Interviewer: The target is the cold shock protein of Arthrobacter globiformis.

Target sequence: MAQGTVKWFNAEKGFGFITPDDSDGDVFVHYSEIQTGGFKTLDENARVQFEIGQGAKGPQATGVTLV

Starting antibody Fv: VH: EVQLVQSGAEVKKPGSSVKVSCKASGYTSKDYSDSWVRQAPGQGLEWMGEIFAGVNFAYYAQKFQGRVTITADESTSTAYMELSSLRSEDTAVYYCARLIFLPTEELGYWGQGTLVTVSS VL: NFMLTQPHSVSESPGKTVTISCTRSSGSITDALVQWYQQRPGSAPTTVIYRDSNRPSGVPDRFSGSIDSSSNSASLTISGLKTEDEADYYCQSDDLSIYAEVFGGGTKLTVL

Computed backbone of the complex, before any changes:
Amino acid sequence: MAQGTVKWFNAEKGFGFITPDDSDGDVFVHYSEIQTGGFKTLDENARVQFEIGQGAKGPQATGVTLV
Amino acid sequence: EVQLVQSGAEVKKPGSSVKVSCKASGYTSKDYSDSWVRQAPGQGLEWMGEIFAGVNFAYYAQKFQGRVTITADESTSTAYMELSSLRSEDTAVYYCARLIFLPTEELGYWGQGTLVTVSS
Amino acid sequence: NFMLTQPHSVSESPGKTVTISCTRSSGSITDALVQWYQQRPGSAPTTVIYRDSNRPSGVPDRFSGSIDSSSNSASLTISGLKTEDEADYYCQSDDLSIYAEVFGGGTKLTVL
Repeated sequence: MAQGTVKWFNAEKGFGFITPDDSDGDVFVHYSEIQTGGFKTLDENARVQFEIGQGAKGPQATGVTLV
Repeated sequence: EVQLVQSGAEVKKPGSSVKVSCKASGYTSKDYSDSWVRQAPGQGLEWMGEIFAGVNFAYYAQKFQGRVTITADESTSTAYMELSSLRSEDTAVYYCARLIFLPTEELGYWGQGTLVTVSS
Repeated sequence: NFMLTQPHSVSESPGKTVTISCTRSSGSITDALVQWYQQRPGSAPTTVIYRDSNRPSGVPDRFSGSIDSSSNSASLTISGLKTEDEADYYCQSDDLSIYAEVFGGGTKLTVL
């Protein structure tokens, strides 16, 4: 379980990046991992909680919820 | 005004690789993406892939997985597309299309195109 | 994956209005934003509509974009046609589930 801050999310492309609290590296997030209900997007600078998994293009966030 | 300038035309042999560059002038932001789109003679536009330069994240159309690599050099505002294992059907004009993310708008620009001719 | 279907060609006289359709084959046209590109012969494409209905700076207001969810389509409408509008027009939308940009097949506009 990790926490971080949304760096940016592009709703047109359906993905973005989260900066984890304890890491220098940004983590990819796909809109399908956003668990806020209805509209699958994230606001810049939103605080989030997530798990870090492995995707085809490196680490990615899963089970993303607002904190 | 932002201008995108691509590298010059290339003639390549089958089996070789080509690397096309796309350099922007008129801004210094890291908040942009580059899509690469090609157009074979007399044909429509075909998307190849895209890179988000600020996070160095690239993804590709399934057709080109394993043959295309898209990279960016943030310090020079330049993106690169490399296509390997060239065949005659890869003869096309290759375009970069850059989307710049500004606070009040998104600005989209197309490069002039780079003709790559693959002939034996 | 979905396809975007455009008529192969359309024609109309100067001063008149033409509408070019872009129909999405599966899922909803409203799932992602639609762009329109103009390509004159021998030239690179340029953006004439982005995010369904917005015009970049320098694009005349006689160009407009719209979405019709009931027919699952986007439309580019050009009023007051001029001979310089003769070009190929492509619609484009993203498939957010597979990270892909999808282009329509293009429509050749002839101004007679």

Designer: All structures and binding effects here are predictions from evaluating modelled interfaces, not measurements.

Interviewer: Numbering each chain sequentially, with H: for heavy, L: for light and no prefix for the target, what does L:p.Ser97Asp do?

Designer: L:Ser97, in CDR-L3, has no consistent target contact. The variant ranks higher and becomes the parent sequence. The aspartate hydrogen-bonds to target Tyr31, probably giving the loop an extra anchor.

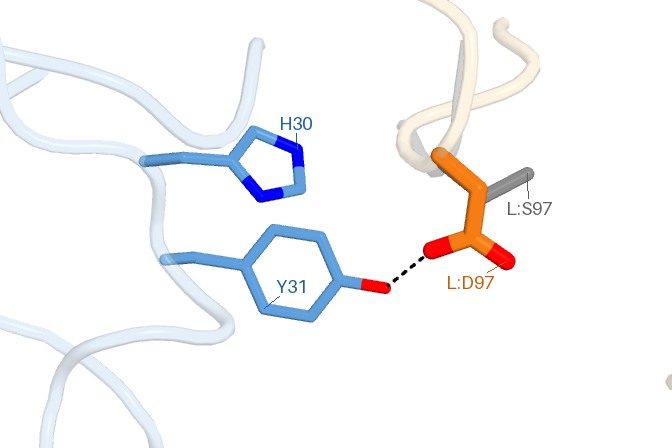
L:p.Ser97Asp near target His30 and Tyr31, with the old side chain gray, the new one orange and target residues blue. The close-ups each come from a single predicted structure, whose polar contacts are dashed; only those that persist from model to model count as bonds in the text.

Interviewer: What about H:p.Ser33Glu, L:p.Leu33Phe and L:p.Tyr99Leu together?

Designer: H:Ser33 in CDR-H1 has no stable partner, L:Leu33 in CDR-L1 rests against Glu12, and L:Tyr99 in CDR-L3 meets Phe28 and His30. The combination is predicted to strengthen binding and is carried forward. H:Glu33 grazes Asn10 and Lys13, L:Phe33 stays against Glu12, and L:Leu99 reaches Phe15 as well as Phe28 and His30. Leucine may fit that aromatic surface better, but no single replacement can take the credit.

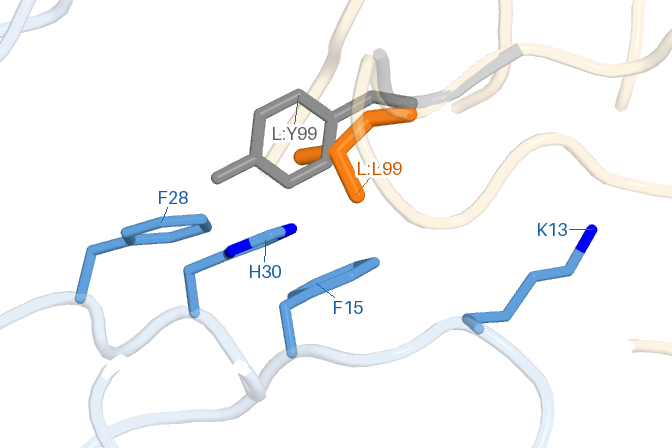
L:p.Tyr99Leu with target Lys13, Phe15, Phe28 and His30.

Interviewer: L:Phe33 now lies against Glu12. How does L:p.Phe33His fare?

Designer: It ranks about the same, so phenylalanine stays. Histidine hydrogen-bonds to Glu12, which suggests that a polar contact and simple packing serve about equally here.

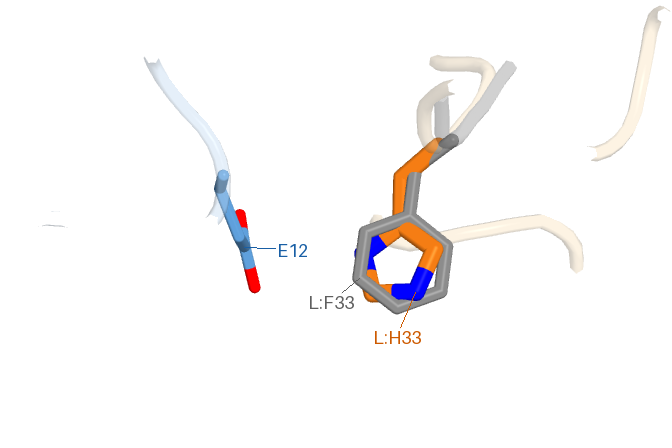
L:p.Phe33His beside target Glu12.

Interviewer: And combining H:p.Phe52Glu, L:p.Arg51Tyr and L:p.Asp97Gln?

Designer: H:Phe52 in CDR-H2 sits against Trp8, Lys13 and Phe15, L:Arg51 in CDR-L2 forms a salt bridge with Glu12, and L:Asp97 bonds to Tyr31. This variant ranks far worse and is dropped. H:Glu52 still meets Trp8 and Phe15 but not Lys13, L:Tyr51 offers Glu12 only packing, and L:Gln97 keeps the hydrogen bond. Placing a charge against aromatic rings and removing a salt bridge are both plausible costs, though their effects cannot be separated.

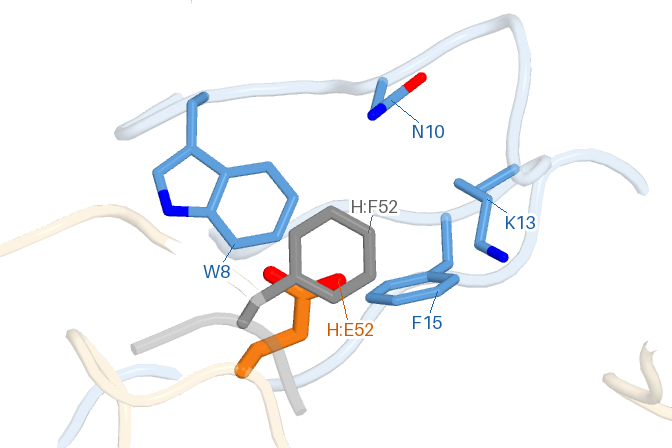
H:p.Phe52Glu with target Trp8, Asn10, Lys13 and Phe15.

Interviewer: What happens with H:p.Val55Phe, H:p.Tyr59Trp and L:p.Asp94Glu?

Designer: In CDR-H2, H:Val55 touches Trp8 and Phe17, and H:Tyr59 touches Phe15. In CDR-L3, L:Asp94 pairs with the charge of Lys13. The set underperforms in silico, so the parent sequence stands. H:Phe55 adds contact with Lys7, H:Trp59 adds Lys57, and L:Glu94 keeps the salt bridge. However, H:Glu50 loses its own bridge to Lys13, H:Phe52 leaves that lysine, and H:Phe57 leaves Phe15. Together, the larger side chains may displace their neighbours.

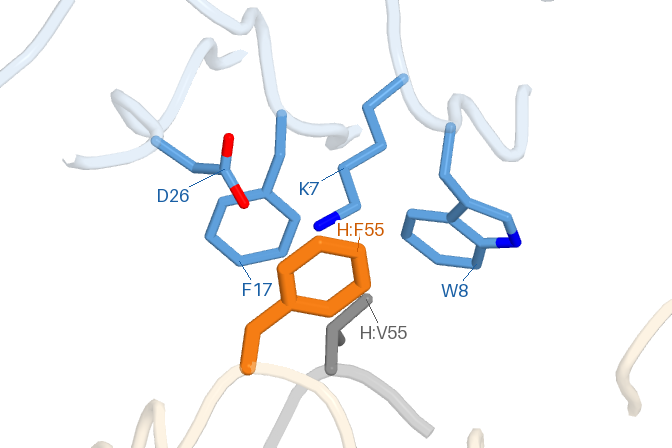
H:p.Val55Phe with target Lys7, Trp8, Phe17 and Asp26.

Interviewer: How about H:p.Gly54Val, also in CDR-H2?

Designer: The glycine makes no lasting contact with the target. Valine outperforms it in silico and joins the parent sequence. The new side chain nestles against Trp8, probably covering more of its hydrophobic ring. Elsewhere, H:Glu33 gains a salt bridge with Lys13, which may also help.

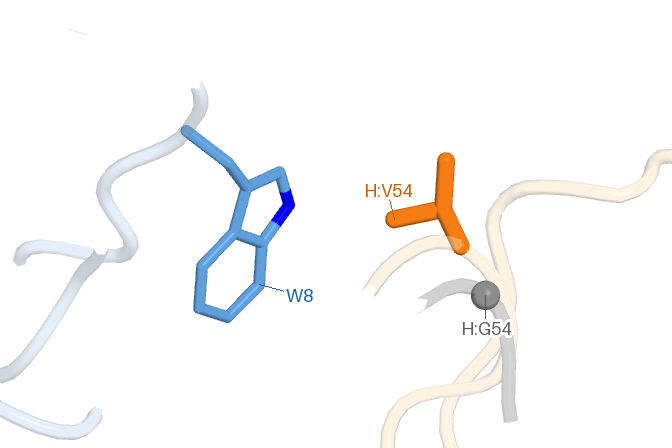
H:p.Gly54Val beside target Trp8.

Interviewer: Next door, H:Val55 contacts Trp8 and Phe17. What does H:p.Val55Ile do?

Designer: Predicted binding is essentially unchanged, and valine is retained. Isoleucine touches the same rings while H:Val54 loses Trp8, so the extra bulk may merely redistribute the packing.

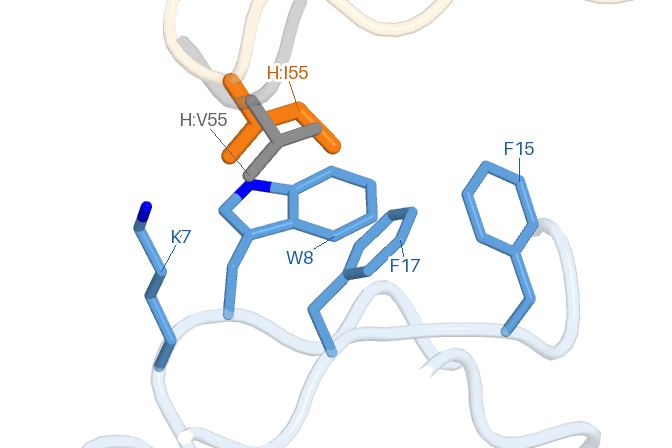
H:p.Val55Ile with target Lys7, Trp8, Phe15 and Phe17.

Interviewer: And L:p.Asp97Tyr, where the aspartate hydrogen-bonds to Tyr31?

Designer: It ranks about level with the parent sequence, which keeps aspartate. Tyrosine instead lies against His30 and makes a backbone hydrogen bond to it. Engaging this part of the target seems to matter more than carrying a negative charge.

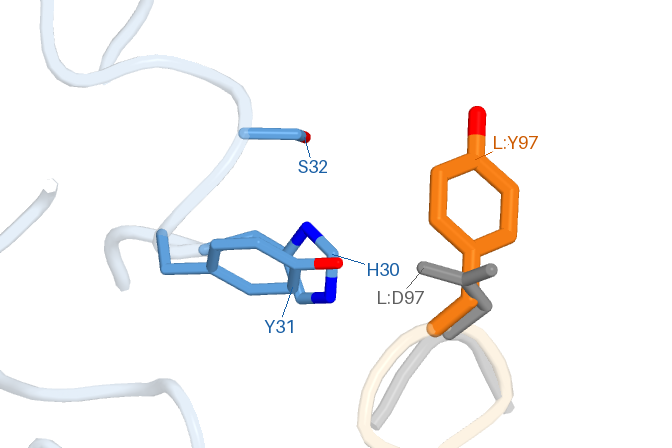
L:p.Asp97Tyr with target His30, Tyr31 and Ser32.

Interviewer: What does L:p.Asp94Glu do on its own?

Designer: L:Asp94 both touches Lys13 and forms a salt bridge with it. The replacement is predicted to weaken binding and is not kept. Glutamate preserves both interactions, but H:Glu33 loses its bridge to Lys13. Both variants containing L:Glu94 cost that lysine another acidic partner, so the longer side chain may disturb the arrangement around it.

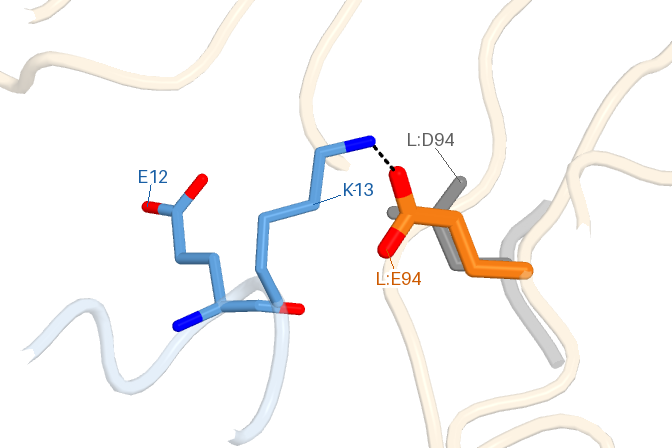
L:p.Asp94Glu with target Glu12 and Lys13.

Interviewer: And H:p.Val55Phe on its own, replacing the valine against Trp8 and Phe17?

Designer: The ranking hardly moves, so valine stays. Phenylalanine keeps those contacts and reaches Lys7, but H:Val54 again loses Trp8, perhaps an even trade. This points toward L:Glu94 rather than H:Phe55 as a liability in their earlier combination, although the parent sequence differs and H:Trp59 is not isolated.

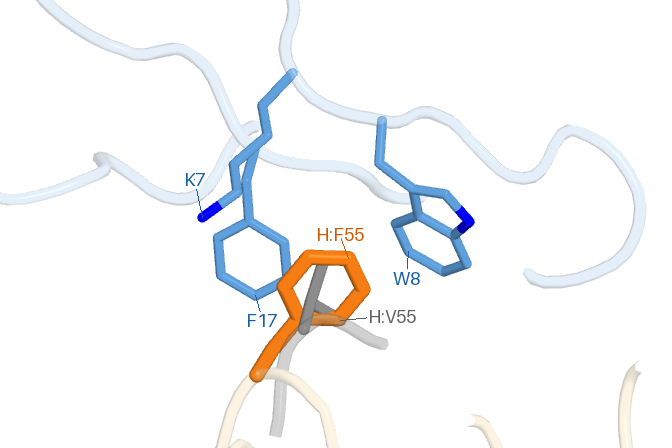
H:p.Val55Phe with target Lys7, Trp8 and Phe17.

Interviewer: What is the effect of H:p.Phe57Glu?

Designer: H:Phe57, in CDR-H2, lies across Phe15, Phe17 and Phe28. The variant ranks far lower and is set aside. The model cannot place it reliably, so its contacts are unknown. A charged carboxylate is probably a poor substitute for a ring on such a hydrophobic patch.

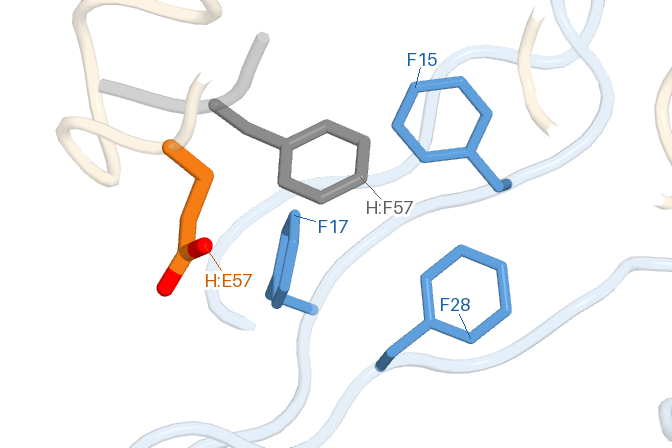
H:p.Phe57Glu with target Phe15, Phe17 and Phe28.

Interviewer: L:Glu101 in CDR-L3 forms a salt bridge with Lys13. How does L:p.Glu101Asp compare?

Designer: It ranks much the same, and glutamate remains. The shorter aspartate still pairs with Lys13, suggesting that exact length matters little at this position.

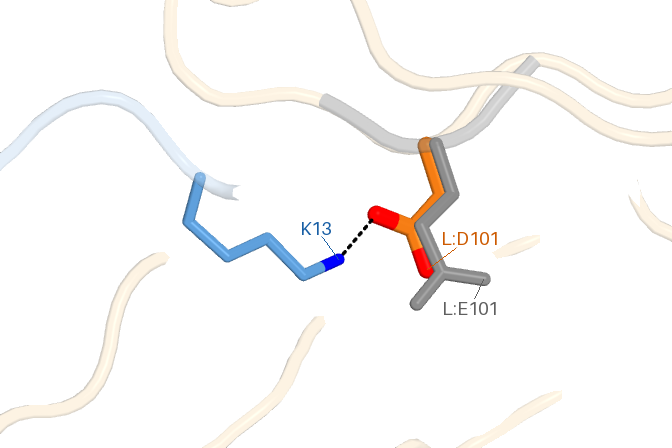
L:p.Glu101Asp beside target Lys13.

Interviewer: What about H:p.Asp31Asn in CDR-H1?

Designer: H:Asp31 only brushes Trp8. The replacement is about neutral in silico, leaving the parent sequence as it is. Asparagine finds no regular partner, and there is probably little interaction to lose.

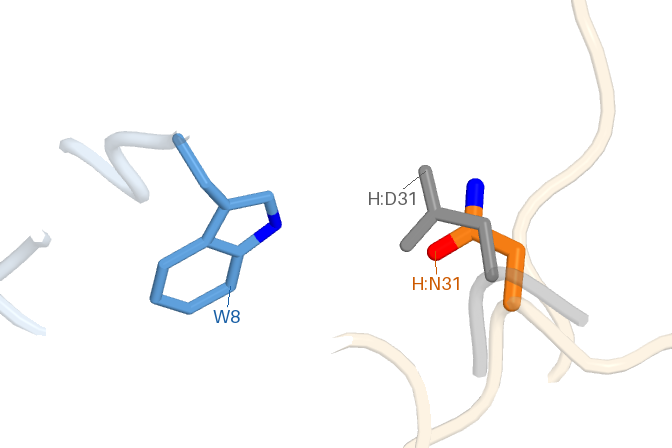
H:p.Asp31Asn beside target Trp8.

Interviewer: L:Leu99 currently rests on Phe15 and Phe28. What comes of L:p.Leu99Trp?

Designer: It is predicted to weaken binding greatly, so leucine stays. Tryptophan touches Phe28, His30 and Lys57 and hydrogen-bonds to His30, but gives up Phe15. Those contacts alone do not explain so large a drop; the bulky ring may fit poorly where leucine sits comfortably.

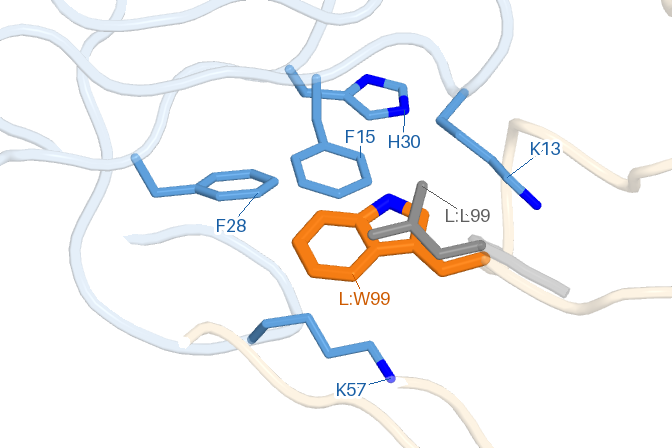
L:p.Leu99Trp with target Lys13, Phe15, Phe28, His30 and Lys57.

Interviewer: How does H:p.Glu106Arg fare?

Designer: H:Glu106, in CDR-H3, sits near the similarly charged Glu12. The variant ranks better and is carried forward. Arginine forms a salt bridge with Glu12, probably turning repulsion into attraction. In addition, H:Asp31 now hydrogen-bonds to Trp8, and H:Phe101 settles against Asn10 and Lys13.

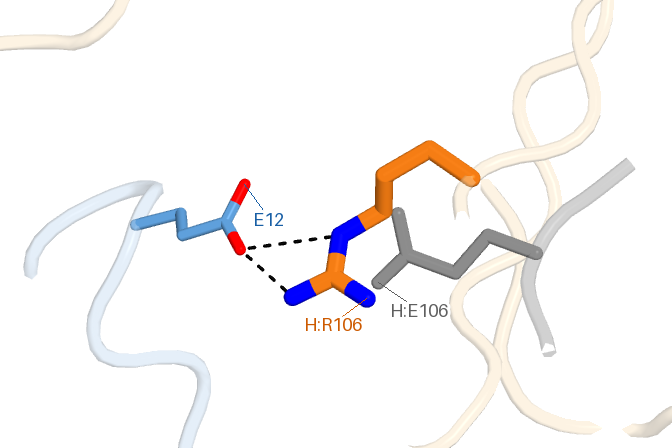
H:p.Glu106Arg beside target Glu12.

Interviewer: Which design is best overall?

Designer: That one, which ranks far higher than the start and has a confidently predicted interface. It carries H:p.Ser33Glu, H:p.Gly54Val, H:p.Glu106Arg, L:p.Leu33Phe, L:p.Ser97Asp and L:p.Tyr99Leu.

Final sequence: VH: EVQLVQSGAEVKKPGSSVKVSCKASGYTSKDYEDSWVRQAPGQGLEWMGEIFAVVNFAYYAQKFQGRVTITADESTSTAYMELSSLRSEDTAVYYCARLIFLPTERLGYWGQGTLVTVSS VL: NFMLTQPHSVSESPGKTVTISCTRSSGSITDAFVQWYQQRPGSAPTTVIYRDSNRPSGVPDRFSGSIDSSSNSASLTISGLKTEDEADYYCQSDDLDILAEVFGGGTKLTVL

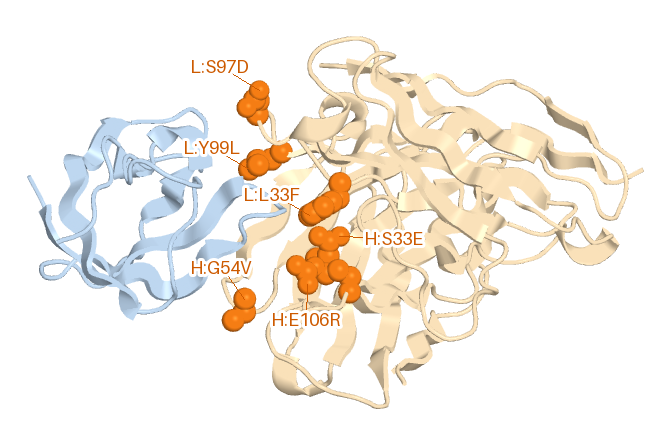
The whole final complex, with the target pale blue, the binder pale orange and side chains that differ from the start as orange spheres.

Interviewer: So what does this target want from a binder?

Designer: The predictions favor hydrophobic cover for target Trp8, Phe15, Phe17 and Phe28: aromatic rings at H:52, H:57 and H:59, valine at H:54 and leucine at L:99. H:55 accepts valine, isoleucine or phenylalanine.

They also favor complementary charges. Lys13 is surrounded by the acids H:Glu33, H:Glu50, L:Asp94 and L:Glu101, while Glu12 pairs with H:Arg106 and L:Arg51. At His30 and Tyr31, L:Leu96 provides a backbone hydrogen bond and packing, and either aspartate or tyrosine serves at L:97.

The modelled results argue against acids facing Glu12 or the aromatic patch, particularly at H:57 and possibly at H:52. They also disfavor lengthening L:Asp94 to glutamate or enlarging L:Leu99 to tryptophan, even though the larger side chains still reach the target.